Tuning a minibinder against a bacterial ADP-ribose diphosphatase

Target, a bacterial ADP-ribose diphosphatase: MEKILESKVLYRGKRFNVTGLKIELSPGNIVLWEAVDKGGNSVAMIPIDEKNNIYLVEEYFGAVNKRMLCLPKGMVDAGETNEEAALRELQEEIGLKGKLKQLTIMDISPSYLTQKTILYLVTELVHSKLEGDEREYIRTVKLPITEAFEKVMKGEITEARTITGIILAKNILKL

Starting binder, 79 residues: QPELTEADFERFFKEYAEQARPDNRARPFEVIGKRYREQFAAAETQQDKESVLDNLRGFAMKLAEYGVSDAILARYERQ

Modelled complex:
């Protein structure tokens, strides 16, 4: 069984730390690997209305220098439950709240990223806006889930959590 | 992986509490950290328990670097 022998912070950043891992893969076989630690998990939400429209956002991702169509999502704040974070982020980003159903917990890039994302289906949507601490423009995009699915199949939606969410929601809703 | 127990939670909690840096960070860890104990006790699945520990570790990391605002701290203090 693989075993972590030592873990230490190599870099302390504003958005994440880099951790060095000394790992014994097998007796006498030791590697030094690196991991990115973003300081906890995130939540992502799939808001679906009674007409089977999905609510996405258009958001800028600096690491790839693109605005991308994606699920509303965000980090879990200090002391919050995952469900509290999901409702807060949804109200901040798209001004809606609803009934949550946890679908899965996703490992995003486990070869180097420690963060997981808890994925929620959100139904019974009602208007409920919270003012967020926004640093950038986030635009809400509403479309039929079947059209969102077509965008996934054509490679027009490429954010992995969003791809997963659209496919899972379509399957669960039998559409 | 072995099932996570409350003894495992308390071991990690103690480790993170000892990593709390200046004295002005011990109170926020005590006040907000107990939320994670409650969440861990309520978690029904191994995955949910792991998620609570992930969030506790993230909180400890951010507390050590940035502290926590008075507004956030007040949210969890009882009247």
């Amino acid at each position: 069984m693989e075993k972590i022998l030592e873990s230490k912070v190599l870099y302390r950043g504003k958005r994440f730390n880099v951790t060095g891992l000394k790992i014994e893969l097998s007796p006498g076989n030791i590697v030094l690997w690196e991991a990115v630690d973003k300081g906890g998990n995130s939540v992502a939400m799939i808001p679906i209305d009674e007409k089977n429209n999905i609510y996405l956002v258009e958001e800028y991702f600096g690491a790839v220098n693109k605005r991308m169509l994606c699920l509303p999502k965000g980090m879990v704040d200090a002391g919050e439950t995952n469900e509290e974070a999901a409702l807060r982020e949804l109200q901040e980003e798209i001004g809606l709240k609803g009934k949550l159903k946890q679908l899965t917990i996703m490992d995003i890039s486990p070869s180097y990223l420690t963060q997981k994302t808890i994925l929620y289906l959100v139904t019974e949507l009602v208007h409920s806006k919270l003012e967020g601490d926004e640093r950038e423009y986030i635009r809400t995009v509403k479309l039929p889930i079947t059209e969102a699915f077509e965008k996934v199949m054509k490679g027009e939606i490429t954010e992995a959590r969003t791809i997963t969410g659209i496919i899972l929601a379509k399957n669960i809703l039998k559409l | 992986q072995p099932e996570l127990t409350e003894a495992d939670f308390e071991r990690f909690f103690k480790e993170y509490a000892e990593q709390a840096r200046p004295d002005n960070r011990a109170r926020p860890f005590e006040v907000i950290g107990k939320r994670y104990r409650e969440q861990f006790a309520a978690a029904e699945t191994q995955q949910d328990k792991e998620s609570v520990l992930d969030n506790l570790r993230g909180f400890a990391m951010k507390l050590a670097e940035y502290g926590v605002s008075d507004a956030i701290l007040a949210r969890y203090e009882r009247q």

The site includes the target's D77–T81 loop, the stretch from D37 to N41, and strand residues such as R12, N17, Q102, I105 and K116. The binder meets it mainly with helices 2 and 3. All structures and binding effects here are computed estimates, untested by experiment. Each step mutates the reference, the best design so far.

After I32L, R35S, Y36I and R57Q, does the binder bind more or less avidly?

Result: Far less avidly, the prediction suggests, and no reliable pose emerges. In the reference, binder R35 and Y36 on helix 2 hydrogen-bond to the target's G79 backbone, while binder R35 and R57 form salt bridges with target E84 and D37. Losing these together may unseat the binder.

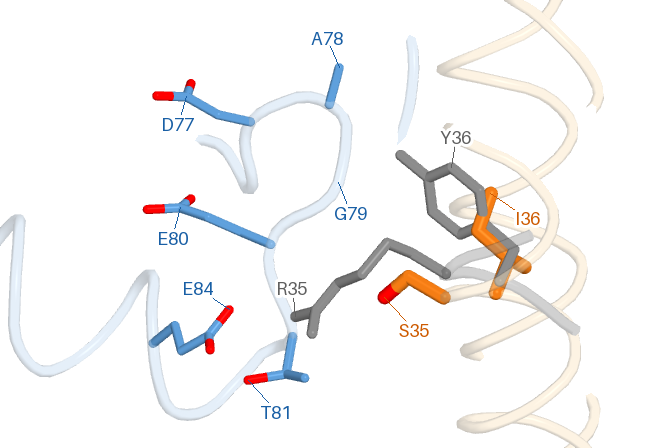
R35S and Y36I beside target G79 and E84, with old side chains gray, new ones orange and target residues blue. These views use one predicted model apiece and draw its polar contacts as dashes; the text follows the consensus of the predictions, so the two can differ.

Is the version with R35F, D48A, E50S and K62L a better binder than the reference?

Result: No, it is predicted to be much poorer, with no dependable placement. Besides R35's contacts, the mutations remove side chains on helix 3 that hydrogen-bond to target Q102 (D48), pair with K116 (E50) and rest against G39 (K62). Their separate costs are unknown.

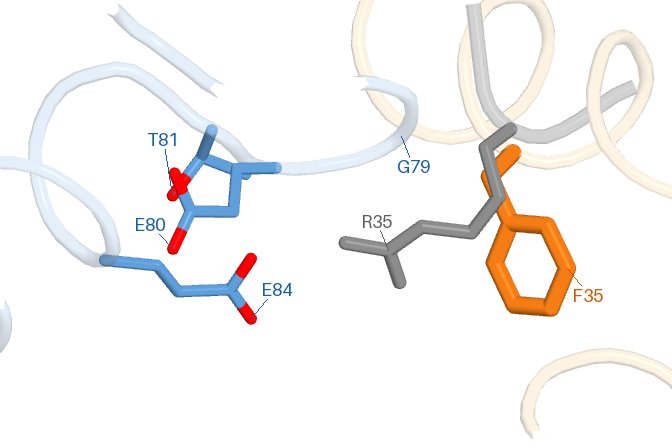
R35F near target G79, T81 and E84.

How does R57Y affect binding?

Result: Negatively, by prediction. The tyrosine on helix 3 hydrogen-bonds to target D37 and packs against it, but the salt bridge is gone. This carboxylate apparently prefers a positive partner.

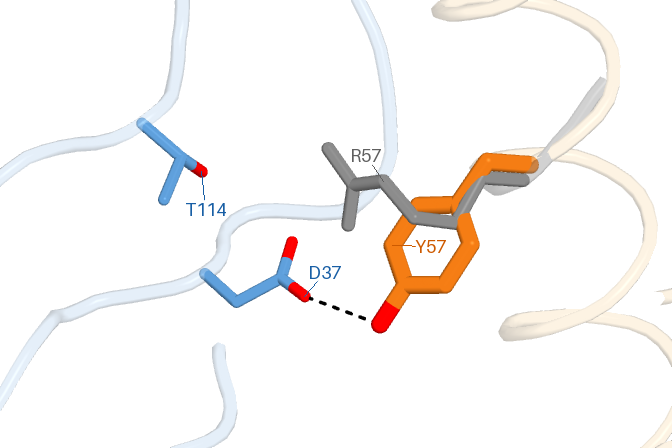
R57Y with target D37 and T114.

If we introduce E65Q, should the binder improve?

Result: Yes, improvement is expected, and this becomes the reference. Position 65 on helix 3 gives up its salt bridge with target R12 but stays against it, now hydrogen-bonding to both R12 and N17. An amide can donate as well as accept hydrogen bonds, which may suit this pair. Binder Q47 also gains contact with target I105.

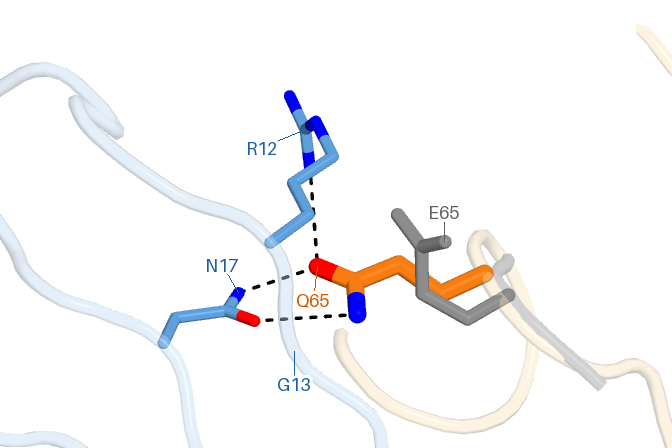
E65Q with target R12 and N17.

Do P22A, S51D, D54L and Q65Y strengthen or weaken binding?

Result: They are predicted to weaken it. On helix 3, D51 loses serine's hydrogen bond to target N82. L54 touches target N41 but neither bonds to it nor pairs with K116, and Y65 bonds to R12 while only leaning on N17. The lost polar contacts are plausible causes, since position 22 makes no lasting contact.

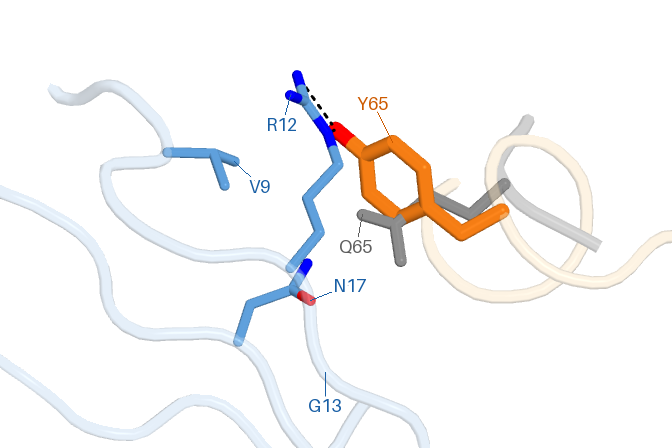
Q65Y with target R12 and N17.

Does a binder carrying Y36F, F59R, Q65M and Y76F beat the reference?

Result: No, it is computed to be far poorer, and its pose is uncertain. Binder Y36 and Y76 (helix 4) lose the hydroxyls that can bond to the target backbone at G79 and A78. Arginine replaces the ring lying on target A78, and methionine lacks Q65's amide. Any of these could contribute.

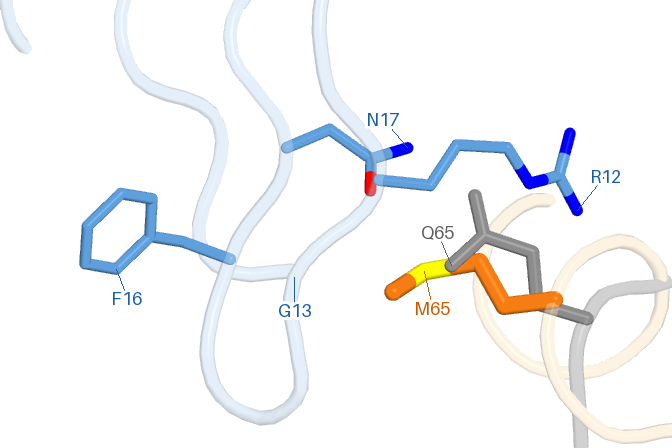
Q65M near target R12 and N17.

What is the impact of Y36D?

Result: Strongly negative in the prediction. Tyrosine both bonds to and covers target G79, whereas the short aspartate only grazes E80. Binder Q39 and K62 also lose backbone hydrogen bonds to target G79 and G39, suggesting that Y36 helps seat the wider interface.

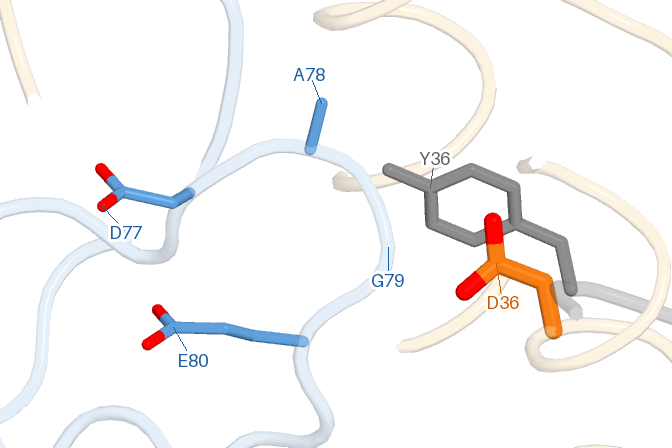
Y36D beside target G79 and E80.

Should we expect a gain from R25K, D48N and S51T?

Result: Yes, a gain is predicted, and all three enter the reference. Binder N48 keeps the hydrogen bond to target Q102, and position 25 stays clear of the target. T51 keeps the bond to N82 and, with its extra methyl group, packs against target I105 and I118, while binder Q47 leaves I105. That packing is a plausible explanation, though it is not isolated.

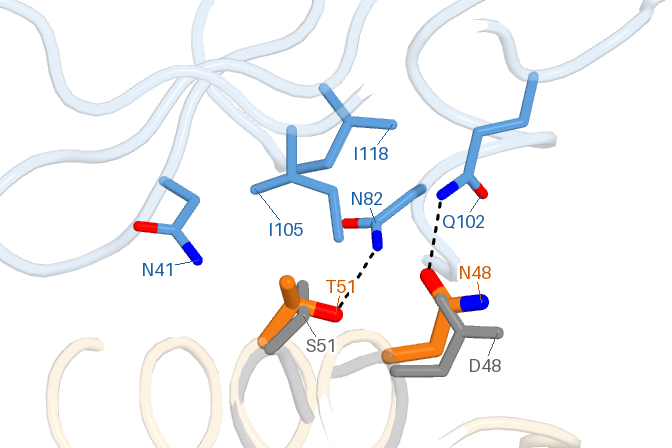
S51T and D48N with target N82, Q102, I105 and I118.

With R35E, is binding tighter or looser?

Result: Looser, according to the model. Arginine bonds to the target's G79 backbone and pairs with E84, while glutamate merely brushes G79. A negative charge probably sits poorly near this acidic residue.

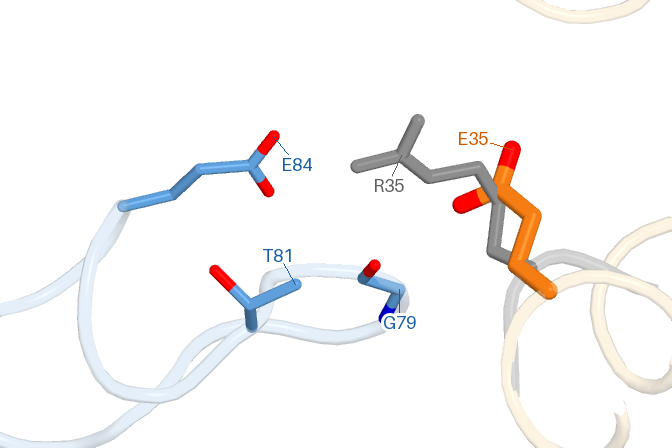
R35E with target G79 and E84.

Do N48F, D54N and I72L make a better binder?

Result: No, a poorer one is predicted, despite added contacts with target N41. Binder F48 rests on target Q102 without a hydrogen bond, and N54 holds N41 but loses the salt bridge to K116. Either loss may matter, while position 72 still only skims A78.

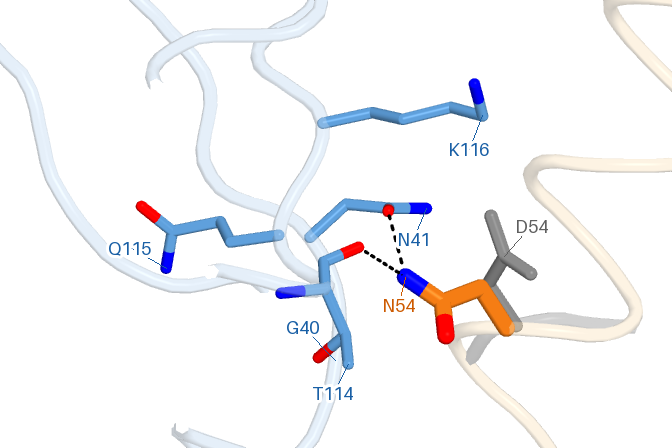
D54N with target N41 and K116.

What do Y36A, R57V, G58K and M61Q do to binding?

Result: The predicted harm is large, and no trustworthy pose is found. The binder gives up Y36 and R57, each costly to replace alone, along with M61, which lies against target N17 and G39. Lysine at 58 may also crowd target G39 and G40.

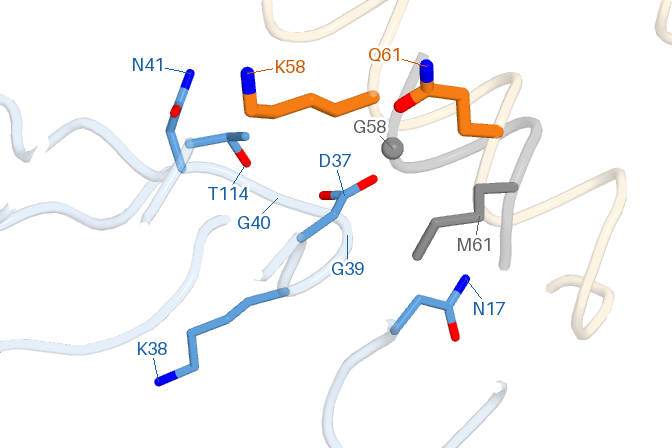
G58K and M61Q near target N17, G39 and G40.

Would F29N, N48D and T51D improve the binder?

Result: No, expect a steep decline. Binder D51 keeps the bond to target N82 and gains a salt bridge with K116, but no longer packs on I105 and I118. D48 loses hold of Q102, and binder D54 loses N41. F29 has no steady target contact, so any cost there might come through the binder's fold.

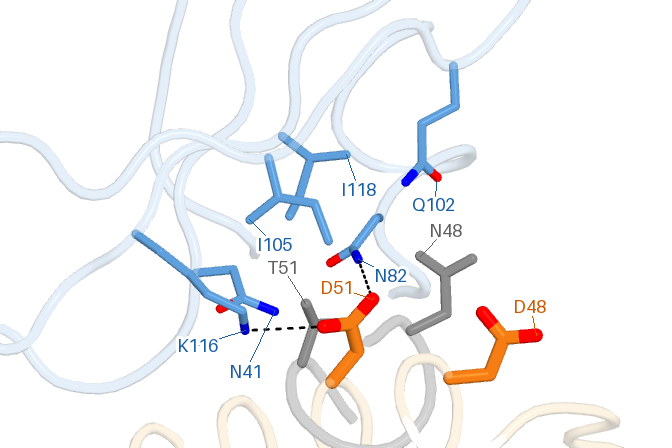
T51D and N48D with target N82, Q102, I105 and K116.

After P22K, N24G, Y66D and I72T, is binding stronger or weaker?

Result: Stronger, the model suggests, and this set joins the reference. The contacts do not explain why. Binder positions 22 and 24 stay off the target, and 72 hardly reaches A78. D66 drops tyrosine's hydrogen bond to the target's G13 backbone, and binder Q65 stops packing on R12.

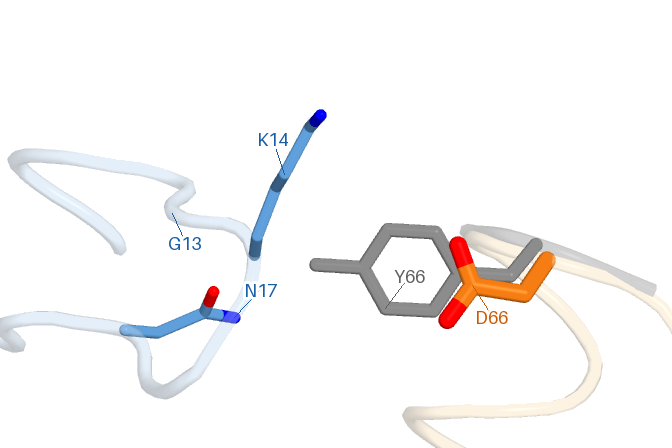
Y66D near target G13 and K14.

Is the Y36F, D54E and F59M version better than the reference?

Result: No, it is predicted to be much poorer. Binder E54 retains the bond to target N41 and the salt bridge to K116, and M59 still lies on A78. F36 covers G79 but cannot hydrogen-bond to it. That points to the tyrosine hydroxyl, although the other mutations may share the cost.

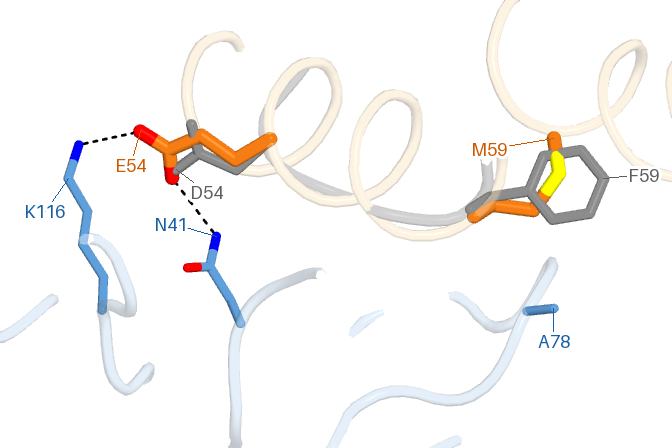
D54E and F59M with target N41, A78 and K116.

How do I32L, R57S, M61T and Y76L bear on binding?

Result: Negatively, the model indicates. Binder S57 loses target D37, T61 scarcely reaches N17, and L76 packs on the loop without bonding to A78's backbone. L32 settles on A78, and binder R75 pairs with target D77 and E80 while nearing the like-charged R88, but these gains evidently do not compensate.

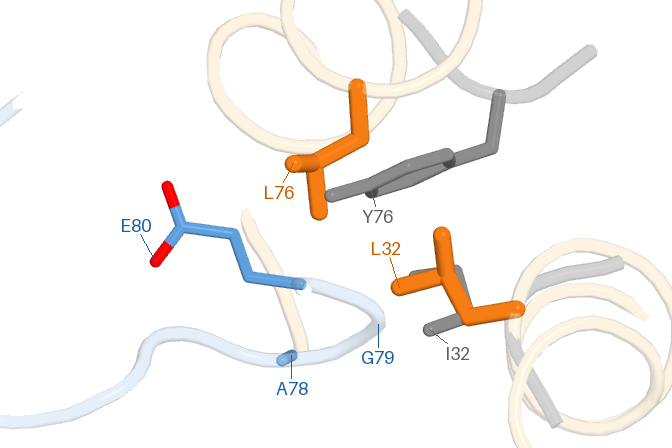
Y76L and I32L with target A78, G79 and E80, the old binder overlaid on the new pose.

If we introduce T51S, Q65E and T72I, should binding improve?

Result: No, a decline is expected. Each mutation restores a starting residue. Binder S51 bonds to target N41 and N82 but leaves I105 and I118. E65 regains the R12 salt bridge and bonds to N17, and I72 only grazes A78. The outcome fits the earlier gains without singling out one position.

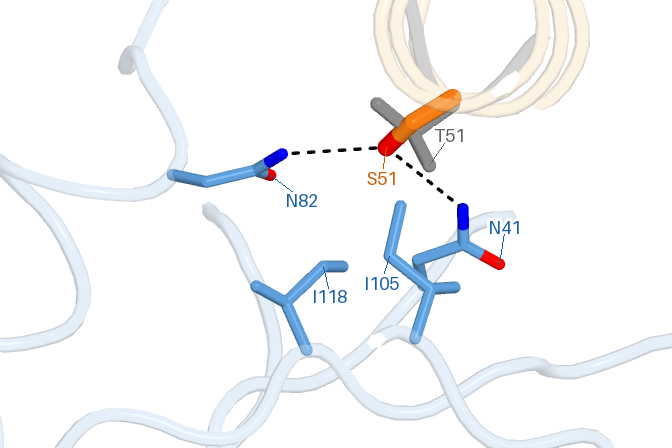
T51S with target N41, N82, I105 and I118.

The best design comes from the thirteenth step and carries P22K, N24G, R25K, D48N, S51T, E65Q, Y66D and I72T. It is predicted to bind far better than the start, with a confidently modeled interface.

Final binder: QPELTEADFERFFKEYAEQARKDGKARPFEVIGKRYREQFAAAETQQNKETVLDNLRGFAMKLAQDGVSDATLARYERQ

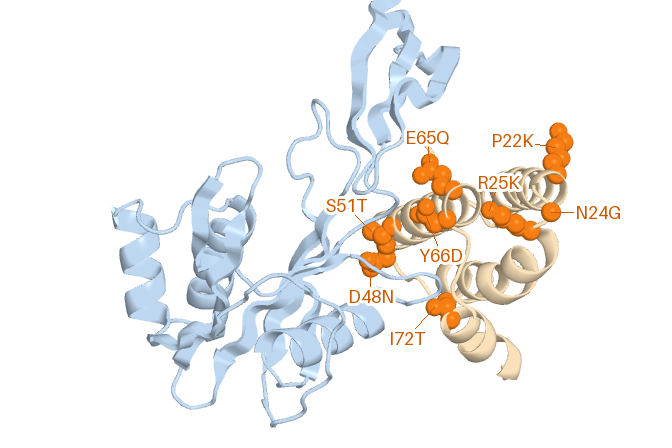
The final complex, target pale blue and binder pale orange, with side chains that differ from the start as orange spheres.

The predictions favor a binder that hydrogen-bonds to the backbone of the target's A78–G79 loop segment. Tyrosine at binder position 36 has the clearest support, accompanied by R35, Q39 and Y76, with F59 covering A78. They also favor positive side chains at 35 and 57, facing target E84 and D37, and a neutral amide at 65 between target R12 and N17.

Less firmly, because these mutations come in groups, they favor threonine at 51 for N82 and the neighboring isoleucines, asparagine at 48 for Q102, aspartate at 54 for N41 and K116, and methionine at 61 against N17 and G39. They disfavor acids at 35, 36 and probably 51, and trading the loop's hydrogen bonds or the salt bridges to D37 and E84 for packing.